# Reshaping a minibinder for a putative restriction endonuclease domain

The target is a putative restriction endonuclease domain-containing protein from Micromonosporaceae.

Target sequence: MAPPLAAPDRPWTESDLRAFPHDDHRYEVIDGALHVSAPLDGDHQRLVDGVIADLRTAVLPGWHAISRIGLHSGASYLTPDITVLRPGTAPGATWADPADVALVVEVECPSSRRFDRYVKPGLYAEAGIESYWRIERTSNGPVAHLYNRAAAGHYELHRSVNPGQCVTAELPYAVQVAPATWTAYHTTA

Starting binder sequence: VSEEDIEFMLSLLLLANKDDLIYYESNGEAYAGRISRRDGKRYFSVYRINQDTGEVELVYERELPN

Folding the sequences together gives this model.
């Protein structure tokens, strides 16, 4: 029996997204398929806010940490939760040149974890992005998995930081990683 | 899968004039949708995706007008 989800005959492109409504959904193109995520829940937003605040507190002069800016990897178009840009990025840019990106951060949600773990890292590494952080949501709090590109061009796990730990990451720049400080709760109140 | 999710996925395919694969995530669930042709008719099909295994299950299908 042929697989029901065979690869598309007419791949989706970033330009196809221009017809869509300006709403709170996240629209991405991943290996020719359209990926749509419903608006983020409050717990996801709090994690993003916590991580980006720590990145901004330690940010080097001329660097920027911003949320939800688009970037290309080949024919794929992604909008990561957080992007850290080196100096020289044009003001008002609506997307990031991957050459200017030092770090991408993705905060997992249950419906996206396969892509965050097994698909997106390859695309970010192919785009030449030095560091990738995957924030796993667990019942004991968030866990930060810090990846750096190896000489072979794929990501290797440098360190996992558990909620009770506090470490200093050296890439993209010296920044304290203390996941317990990013959110009040991961259990239902 | 809600009727709202089904209609939203279909609306995006129609708006972009695409019948190829769309992935949709809502309320902790992952779905895939597509328009296909069988026996001279068009169908919109929706599959639930098991995030642990990647396996898919048809959960909705509707014949579309010409």
């Amino acid at each position: 029996m042929a697989p029901p989800l065979a690869a598309p005959d007419r791949p989706w492109t970033e330009s196809d997204l221009r017809a869509f409504p300006h709403d709170d959904h996240r629209y991405e193109v991943i290996d020719g398929a359209l990926h749509v995520s419903a608006p983020l829940d409050g717990d996801h937003q709090r994690l993003v806010d916590g991580v980006i605040a720590d990145l901004r507190t330690a940010v080097l002069p001329g660097w920027h940490a911003i949320s939800r800016i688009g970037l290309h990897s080949g024919a794929s178009y992604l909008t990561p939760d957080i992007t850290v840009l080196r100096p020289g990025t044009a003001p008002g840019a609506t997307w990031a040149d991957p050459a200017d990106v030092a770090l991408v951060v993705e905060v997992e949600c249950p419906s996206s974890r396969r892509f965050d773990r097994y698909v997106k890292p390859g695309l970010y590494a192919e785009a030449g992005i030095e560091s990738y952080w995957r924030i796993e949501r667990t019942s004991n709090g968030p866990v930060a998995h810090l990846y750096n590109r190896a000489a072979a061009g794929h990501y290797e796990l440098h360190r996992s930081v558990n909620p009770g730990q506090c470490v200093t990451a050296e890439l993209p720049y010296a920044v304290q990683v203390a996941p317990a400080t990013w959110t009040a709760y991961h259990t239902t109140a | 899968v809600s009727e709202e999710d089904i209609e939203f996925m279909l609306s995006l395919l129609l708006l972009a004039n695409k019948d190829d694969l769309i992935y949709y995530e809502s309320n902790g669930e992952a779905y895939a949708g597509r328009i296909s042709r069988r026996d001279g008719k068009r169908y919109f099909s929706v599959y639930r995706i098991n995030q642990d295994t990647g396996e898919v299950e048809l959960v909705y299908e509707r014949e579309l007008p010409n």

All structures here are computed, and every outcome comes from comparing predicted interfaces, not from measurement.

## Step 1: L15→I and V56→Y

Would L15→I and V56→Y tighten or loosen the binder's grip on the target? Tighten it, the prediction says.

In the binder's first helix, I15 rests against the target's A19 and F20, just as leucine does. In the fourth strand, valine 56 touches the target's L5, while the larger tyrosine reaches P4 as well. Broader cover of the target's N-terminal loop may explain the gain, though neither replacement is tested alone. Both go into the template, the best design so far, on which the next step is built and judged.

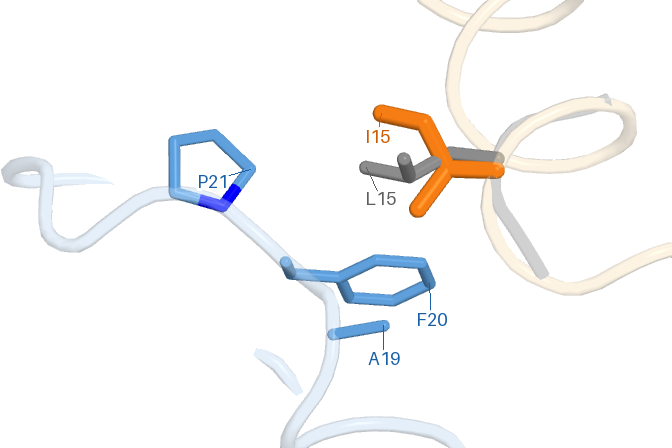
L15→I beside the target's A19, F20 and P21, with the old side chain in gray, the new one in orange and target residues in blue. Throughout, dashed lines are the polar contacts of just the one model drawn; the text follows the consensus of the predictions, so the two can differ.

## Step 2: I22→M and S26→K

What is the verdict on I22→M with S26→K: a help, a hindrance or neither? A help to predicted binding.

Both lie in the binder's first strand. Isoleucine 22 meets the target's L34 and V36, whereas methionine keeps only L34. Serine 26 hardly reaches the target's A38, but lysine lies against it, as its long hydrocarbon stem allows. The binder's F8 also picks up the target's Y27. These additions may outweigh the lost contact, and both replacements are carried forward.

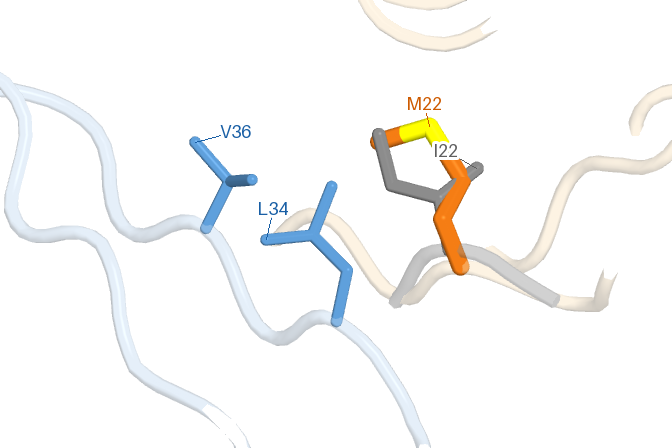
I22→M with the target's L34 and V36.

## Step 3: L12→A and Y23→I

Do L12→A and Y23→I tend to improve or spoil binding? In the model they spoil it badly.

The binder's helical L12 fills a hydrophobic patch made of the target's F20, Y27 and V36. Alanine reaches only F20, and the binder's nearby I15 and A16 lose their hold on that ring. In the first strand, isoleucine 23 keeps tyrosine's backbone hydrogen bonds to the target's L34 and V36 and its contact with H35, but trades A33 for F115. An underfilled patch is a plausible cause, although either replacement could contribute. The template stays as it is.

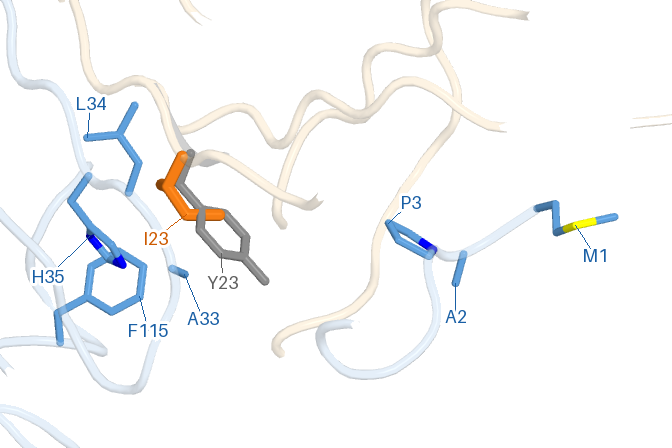
Y23→I among target residues including A33, L34, H35 and F115.

## Step 4: G28→E and E29→K

Do G28→E and E29→K give better affinity than the template has? No, the predicted affinity is about equal.

These positions lie where the binder turns into its second strand. Glycine 28 only grazes the target's P110 and S111, while glutamate settles against P110. Position 29 barely reaches the target's S111 with either charge, suggesting that charge matters little at this edge. The binder's E25 meanwhile loses its hydrogen bond to the target's S37. Neither replacement is kept.

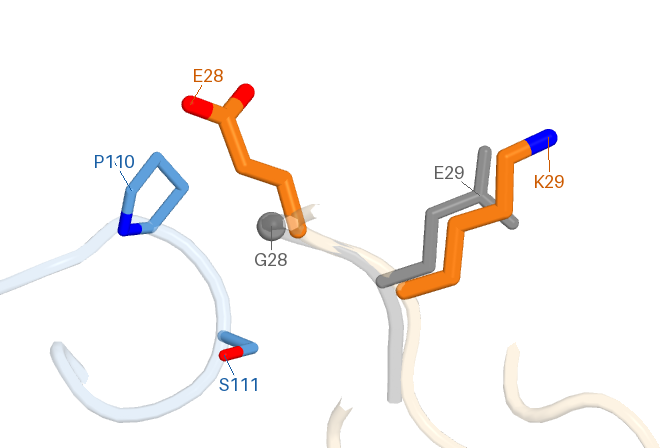
G28→E and E29→K near the target's P110 and S111.

## Step 5: D20→S and R34→Q

Do D20→S and R34→Q compromise binding? No, modelled binding is intact and about level with the template's.

In the binder loop leading to the first strand, aspartate 20 touches the target's P8. Serine instead hydrogen-bonds to the backbone of the target's R10 and leans on W12. In the second strand, arginine 34 merely brushes the target's L5, while glutamine sits against it and bonds to the A6 backbone. The contacts do not explain why these additions bring no gain, and the template is unchanged.

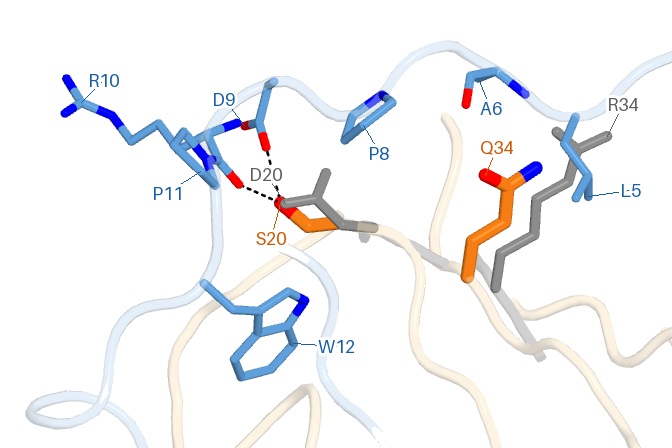
D20→S and R34→Q along the target's L5, A6, P8, R10 and W12.

## Step 6: K26→R and D52→S

Would K26→R and D52→S tighten or loosen the grip? Neither, going by the prediction.

Arginine 26 lies against the target's A38 as lysine does, so the two long, basic side chains seem to serve alike. The binder's loop residue D52 is only loosely in touch with the target's R113 and R114 in this template, and serine makes no lasting contact. Removing the negative charge probably sacrifices little. Neither replacement is adopted.

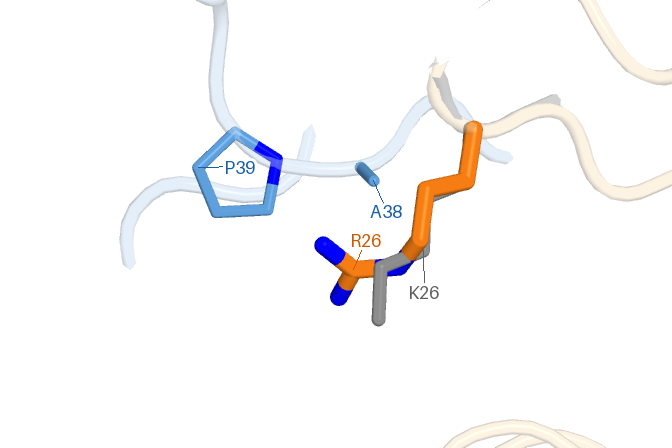
K26→R next to the target's A38 and P39.

## Step 7: L12→P and A16→E

Are L12→P and A16→E a help, a hindrance or neither? A large hindrance to computed binding.

Proline 12 keeps the target's F20 but gives up leucine's contacts with Y27 and V36. It also lacks the backbone NH that a helix uses for hydrogen bonding. One turn along, alanine 16 fits against the target's W12 and F20, whereas glutamate loses F20 and brings its negative charge close to the target's D16. The binder's I15 comes away from the target's A19 and F20 too. Poorer packing and repulsion may both be at work, and the pair is discarded.

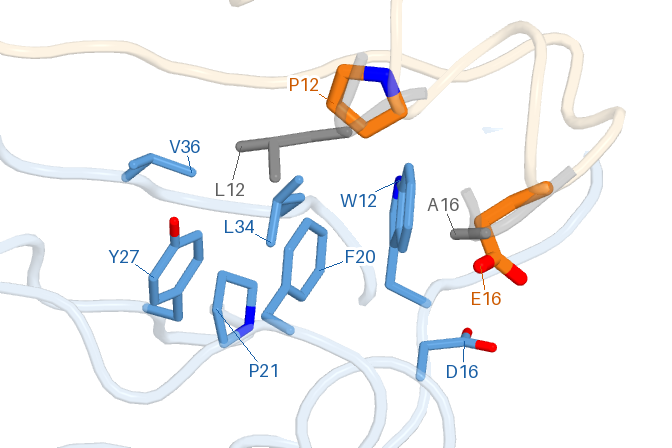
L12→P and A16→E facing the target's W12, D16, F20, Y27 and V36.

## Step 8: F8→H and D20→S

Do F8→H and D20→S improve or spoil binding? They seem to do neither in the prediction.

The binder's helical F8 rests on the target's H25 and Y27. Histidine keeps H25 and hydrogen-bonds to Y27, so a polar ring appears tolerable here. Serine 20 again exchanges the target's P8 for W12 and a bond to the R10 backbone, while the binder's A16 loses the target's F20. The template stands.

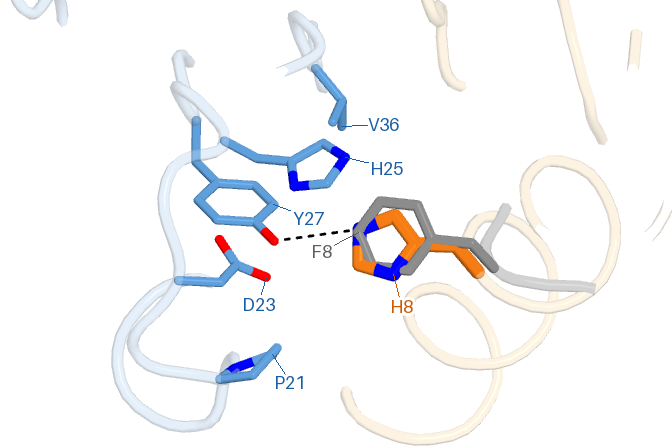
F8→H with the target's H25, Y27 and V36.

## Step 9: L12→G, N17→Y, Y23→P and R34→Y

Do L12→G, N17→Y, Y23→P and R34→Y give better affinity than the template has? No, predicted affinity is far poorer.

The model cannot place this binder reliably, so only the old contacts can guide an explanation. Glycine removes the side chain that covers the target's F20, Y27 and V36. Proline 23 cannot donate a backbone hydrogen bond, which probably disrupts pairing with the target's strand at L34 and V36. The tyrosines replace the binder's N17, which has a backbone hydrogen bond to the target's R10, and its R34, which skims the target's L5. The blame cannot be divided, and none is kept.

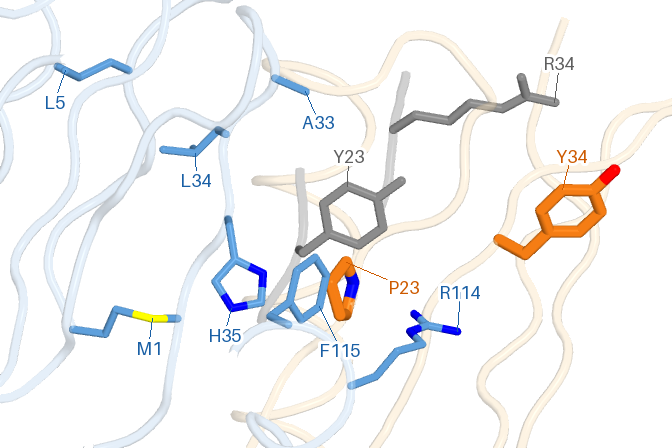
Y23→P and R34→Y with the target's L5, A33, L34 and H35.

## Step 10: Y24→L and E25→L

Do Y24→L and E25→L compromise binding? Yes, severely, according to the model.

This variant also has no dependable placement. In the template's first strand, Y24 lies on the target's V36. The binder's E25 pairs its backbone with the target's V36 and A38 and hydrogen-bonds to S37, S111 and the S112 backbone. Leucine could still make the backbone bonds, but has neither an aromatic face nor a polar tip. Which loss matters is unresolved, and the template remains.

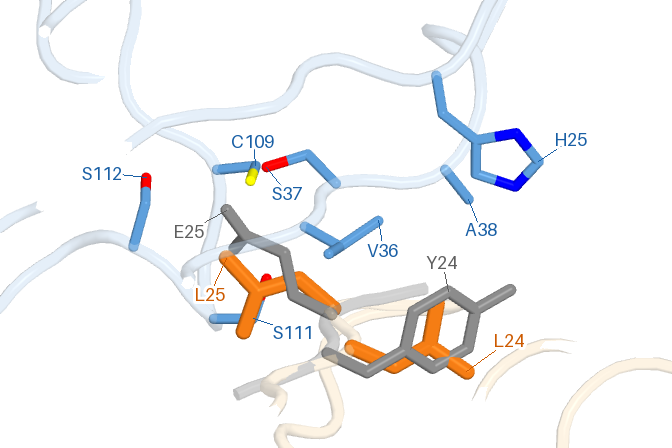
Y24→L and E25→L, laid onto the earlier design's pose, near the target's V36, S37, A38, S111 and S112.

## Step 11: A16→E and Y23→F

Would A16→E and Y23→F tighten or loosen the grip? Loosen it, as modelled.

Unlike alanine, glutamate 16 misses the target's F20 and presses against the like-charged D16. Phenylalanine 23 retains tyrosine's strand pairing and contact with the target's H35, but loses A33. The binder's L13 and L21 also let go of the target's W12. Repulsion would fit both this result and step 7, although A16→E is never tested alone. Both replacements are dropped.

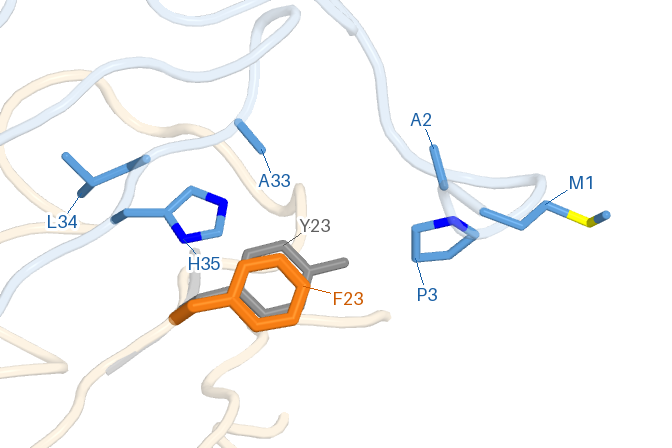
Y23→F beside the target's A33, L34 and H35.

## Step 12: L21→F and D52→T

What about L21→F with D52→T: a help, a hindrance or neither? Neither, really, for predicted binding.

The binder's loop residue L21 has a backbone hydrogen bond to the target's W12. Phenylalanine loses it and touches the target's P3 instead. Threonine 52 swaps aspartate's faint contacts with the target's R113 and R114 for a backbone hydrogen bond to R114. Gains and losses may cancel, and the template is unchanged.

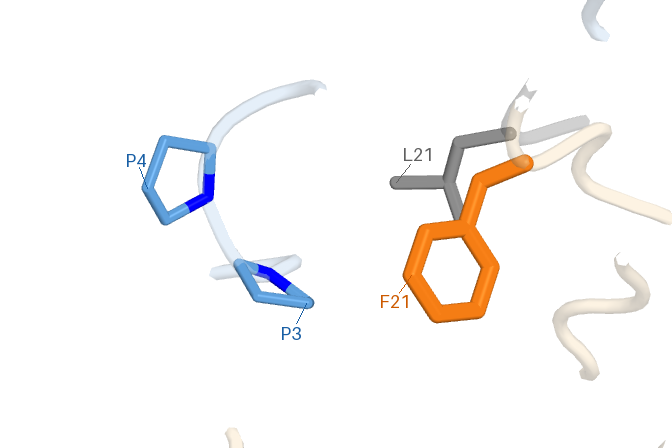
L21→F near the target's P3 and P4.

## Step 13: L12→F and Y24→H

Do L12→F and Y24→H tend to improve or spoil binding? They are predicted to spoil it greatly.

Phenylalanine 12 keeps leucine's contacts with the target's F20 and Y27 but shifts from V36 to L34. Around it, the binder's F8, L13 and I15 lose the target's Y27, W12 and A19, respectively, as though the larger ring displaces the helix. Histidine 24 exchanges tyrosine's packing on the target's V36 for a hydrogen bond to its backbone. Leucine may be the right size at 12, or tyrosine may be needed at 24, or both. Neither replacement is retained.

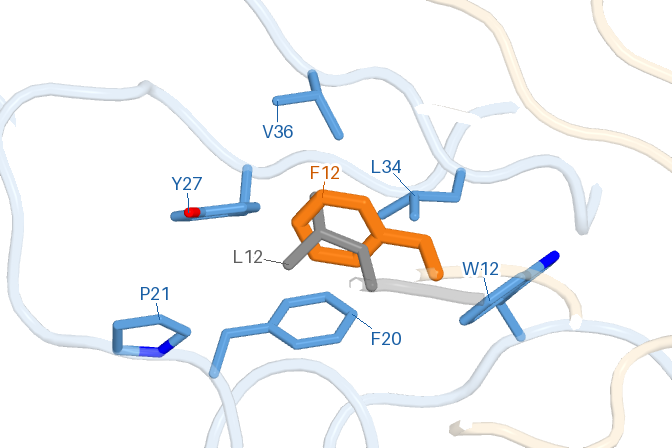
L12→F among the target's W12, F20, Y27, L34 and V36.

## Step 14: L13→H and D20→S

Do L13→H and D20→S give better affinity than the template has? Yes, better predicted affinity.

Like leucine, histidine 13 in the helix lies against the target's W12, now offering a ring to a ring. Serine 20 leaves the target's P8, bonds to the R10 backbone, and both touches W12 and forms a backbone hydrogen bond with it. A better fit around this tryptophan may explain the gain. D20→S brings no net benefit with other partners in steps 5 and 8, so histidine or the combination may matter. Both enter the template.

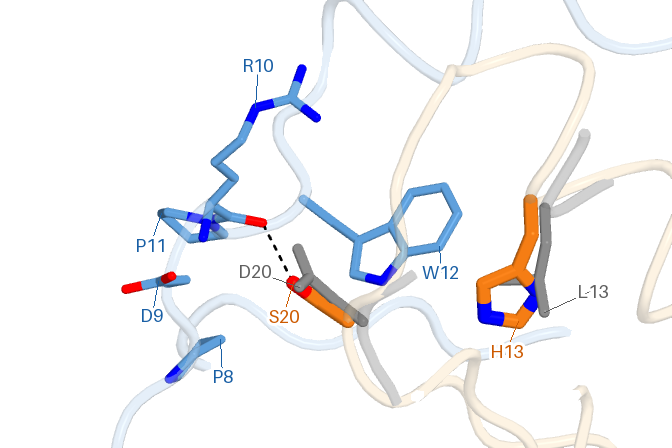
L13→H and D20→S around the target's P8, R10, P11 and W12.

## Step 15: I15→M, N17→K, E25→F and G54→A

Do I15→M, N17→K, E25→F and G54→A compromise binding? They don't; they strengthen it in the model.

Phenylalanine 25 gives up glutamate's hydrogen bond to the target's S37, but keeps the strand pairing and contacts with S111 and S112 while adding H35 and F115. An aromatic side chain plausibly suits those neighboring rings, and glutamate's polar tip is evidently dispensable here. Methionine 15 stays on the target's F20 and moves from A19 to P21. Lysine 17 loses asparagine's backbone bond to the target's R10, and alanine 54, like glycine, scarcely meets the target's R114. No single replacement can take the credit, and all are carried forward.

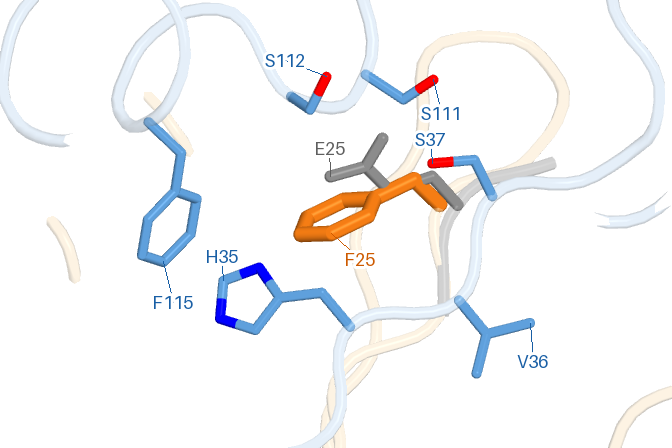
E25→F with the target's H35, S37, S111, S112 and F115.

## The resulting design

Step 15 yields the best design overall, with a confidently modelled interface and far better predicted binding than the start. It carries L13→H, L15→M, N17→K, D20→S, I22→M, E25→F, S26→K, G54→A and V56→Y.

Final binder sequence: VSEEDIEFMLSLHLMAKKDSLMYYFKNGEAYAGRISRRDGKRYFSVYRINQDTAEYELVYERELPN

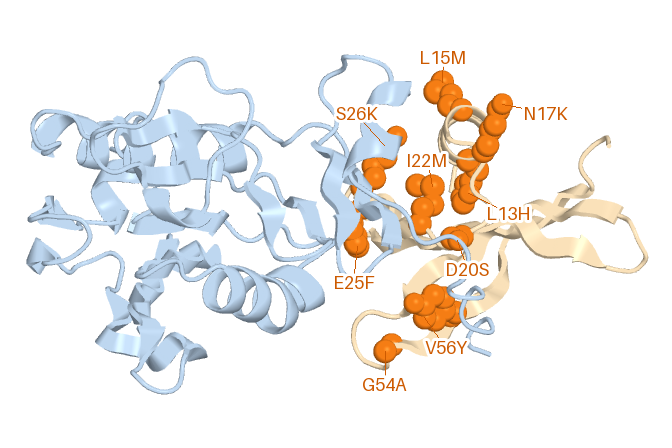
The whole final complex, with the target in pale blue, the binder in pale orange and side chains that differ from the start as orange spheres.

## What does this target want from a binder?

The predictions favor a binder strand whose positions 23 and 25 pair with the target's backbone at L34, V36 and A38. The best design puts aromatic side chains along it: Y23 and F25 against the target's H35 and F115, and Y24 over V36. Long side chains at binder positions 22 and 26 cover the target's L34 and A38.

On the binder's helix, they favor leucine at 12 for the target's F20, Y27 and V36, a ring at 8, a hydrophobic residue at 15 and a small, uncharged one at 16. The binder's H13 and S20 fit around the target's W12, its K18 forms a salt bridge with the target's D16, and its Y56 covers the target's N-terminus. Binder positions 28, 29 and 52 appear more forgiving.

Since every replacement comes with others, the cautions are inferences. The predictions argue against shrinking or enlarging the binder's L12, replacing its Y23 or Y24, putting proline in its helix or paired strand, and placing an acid at 16 beside the target's D16.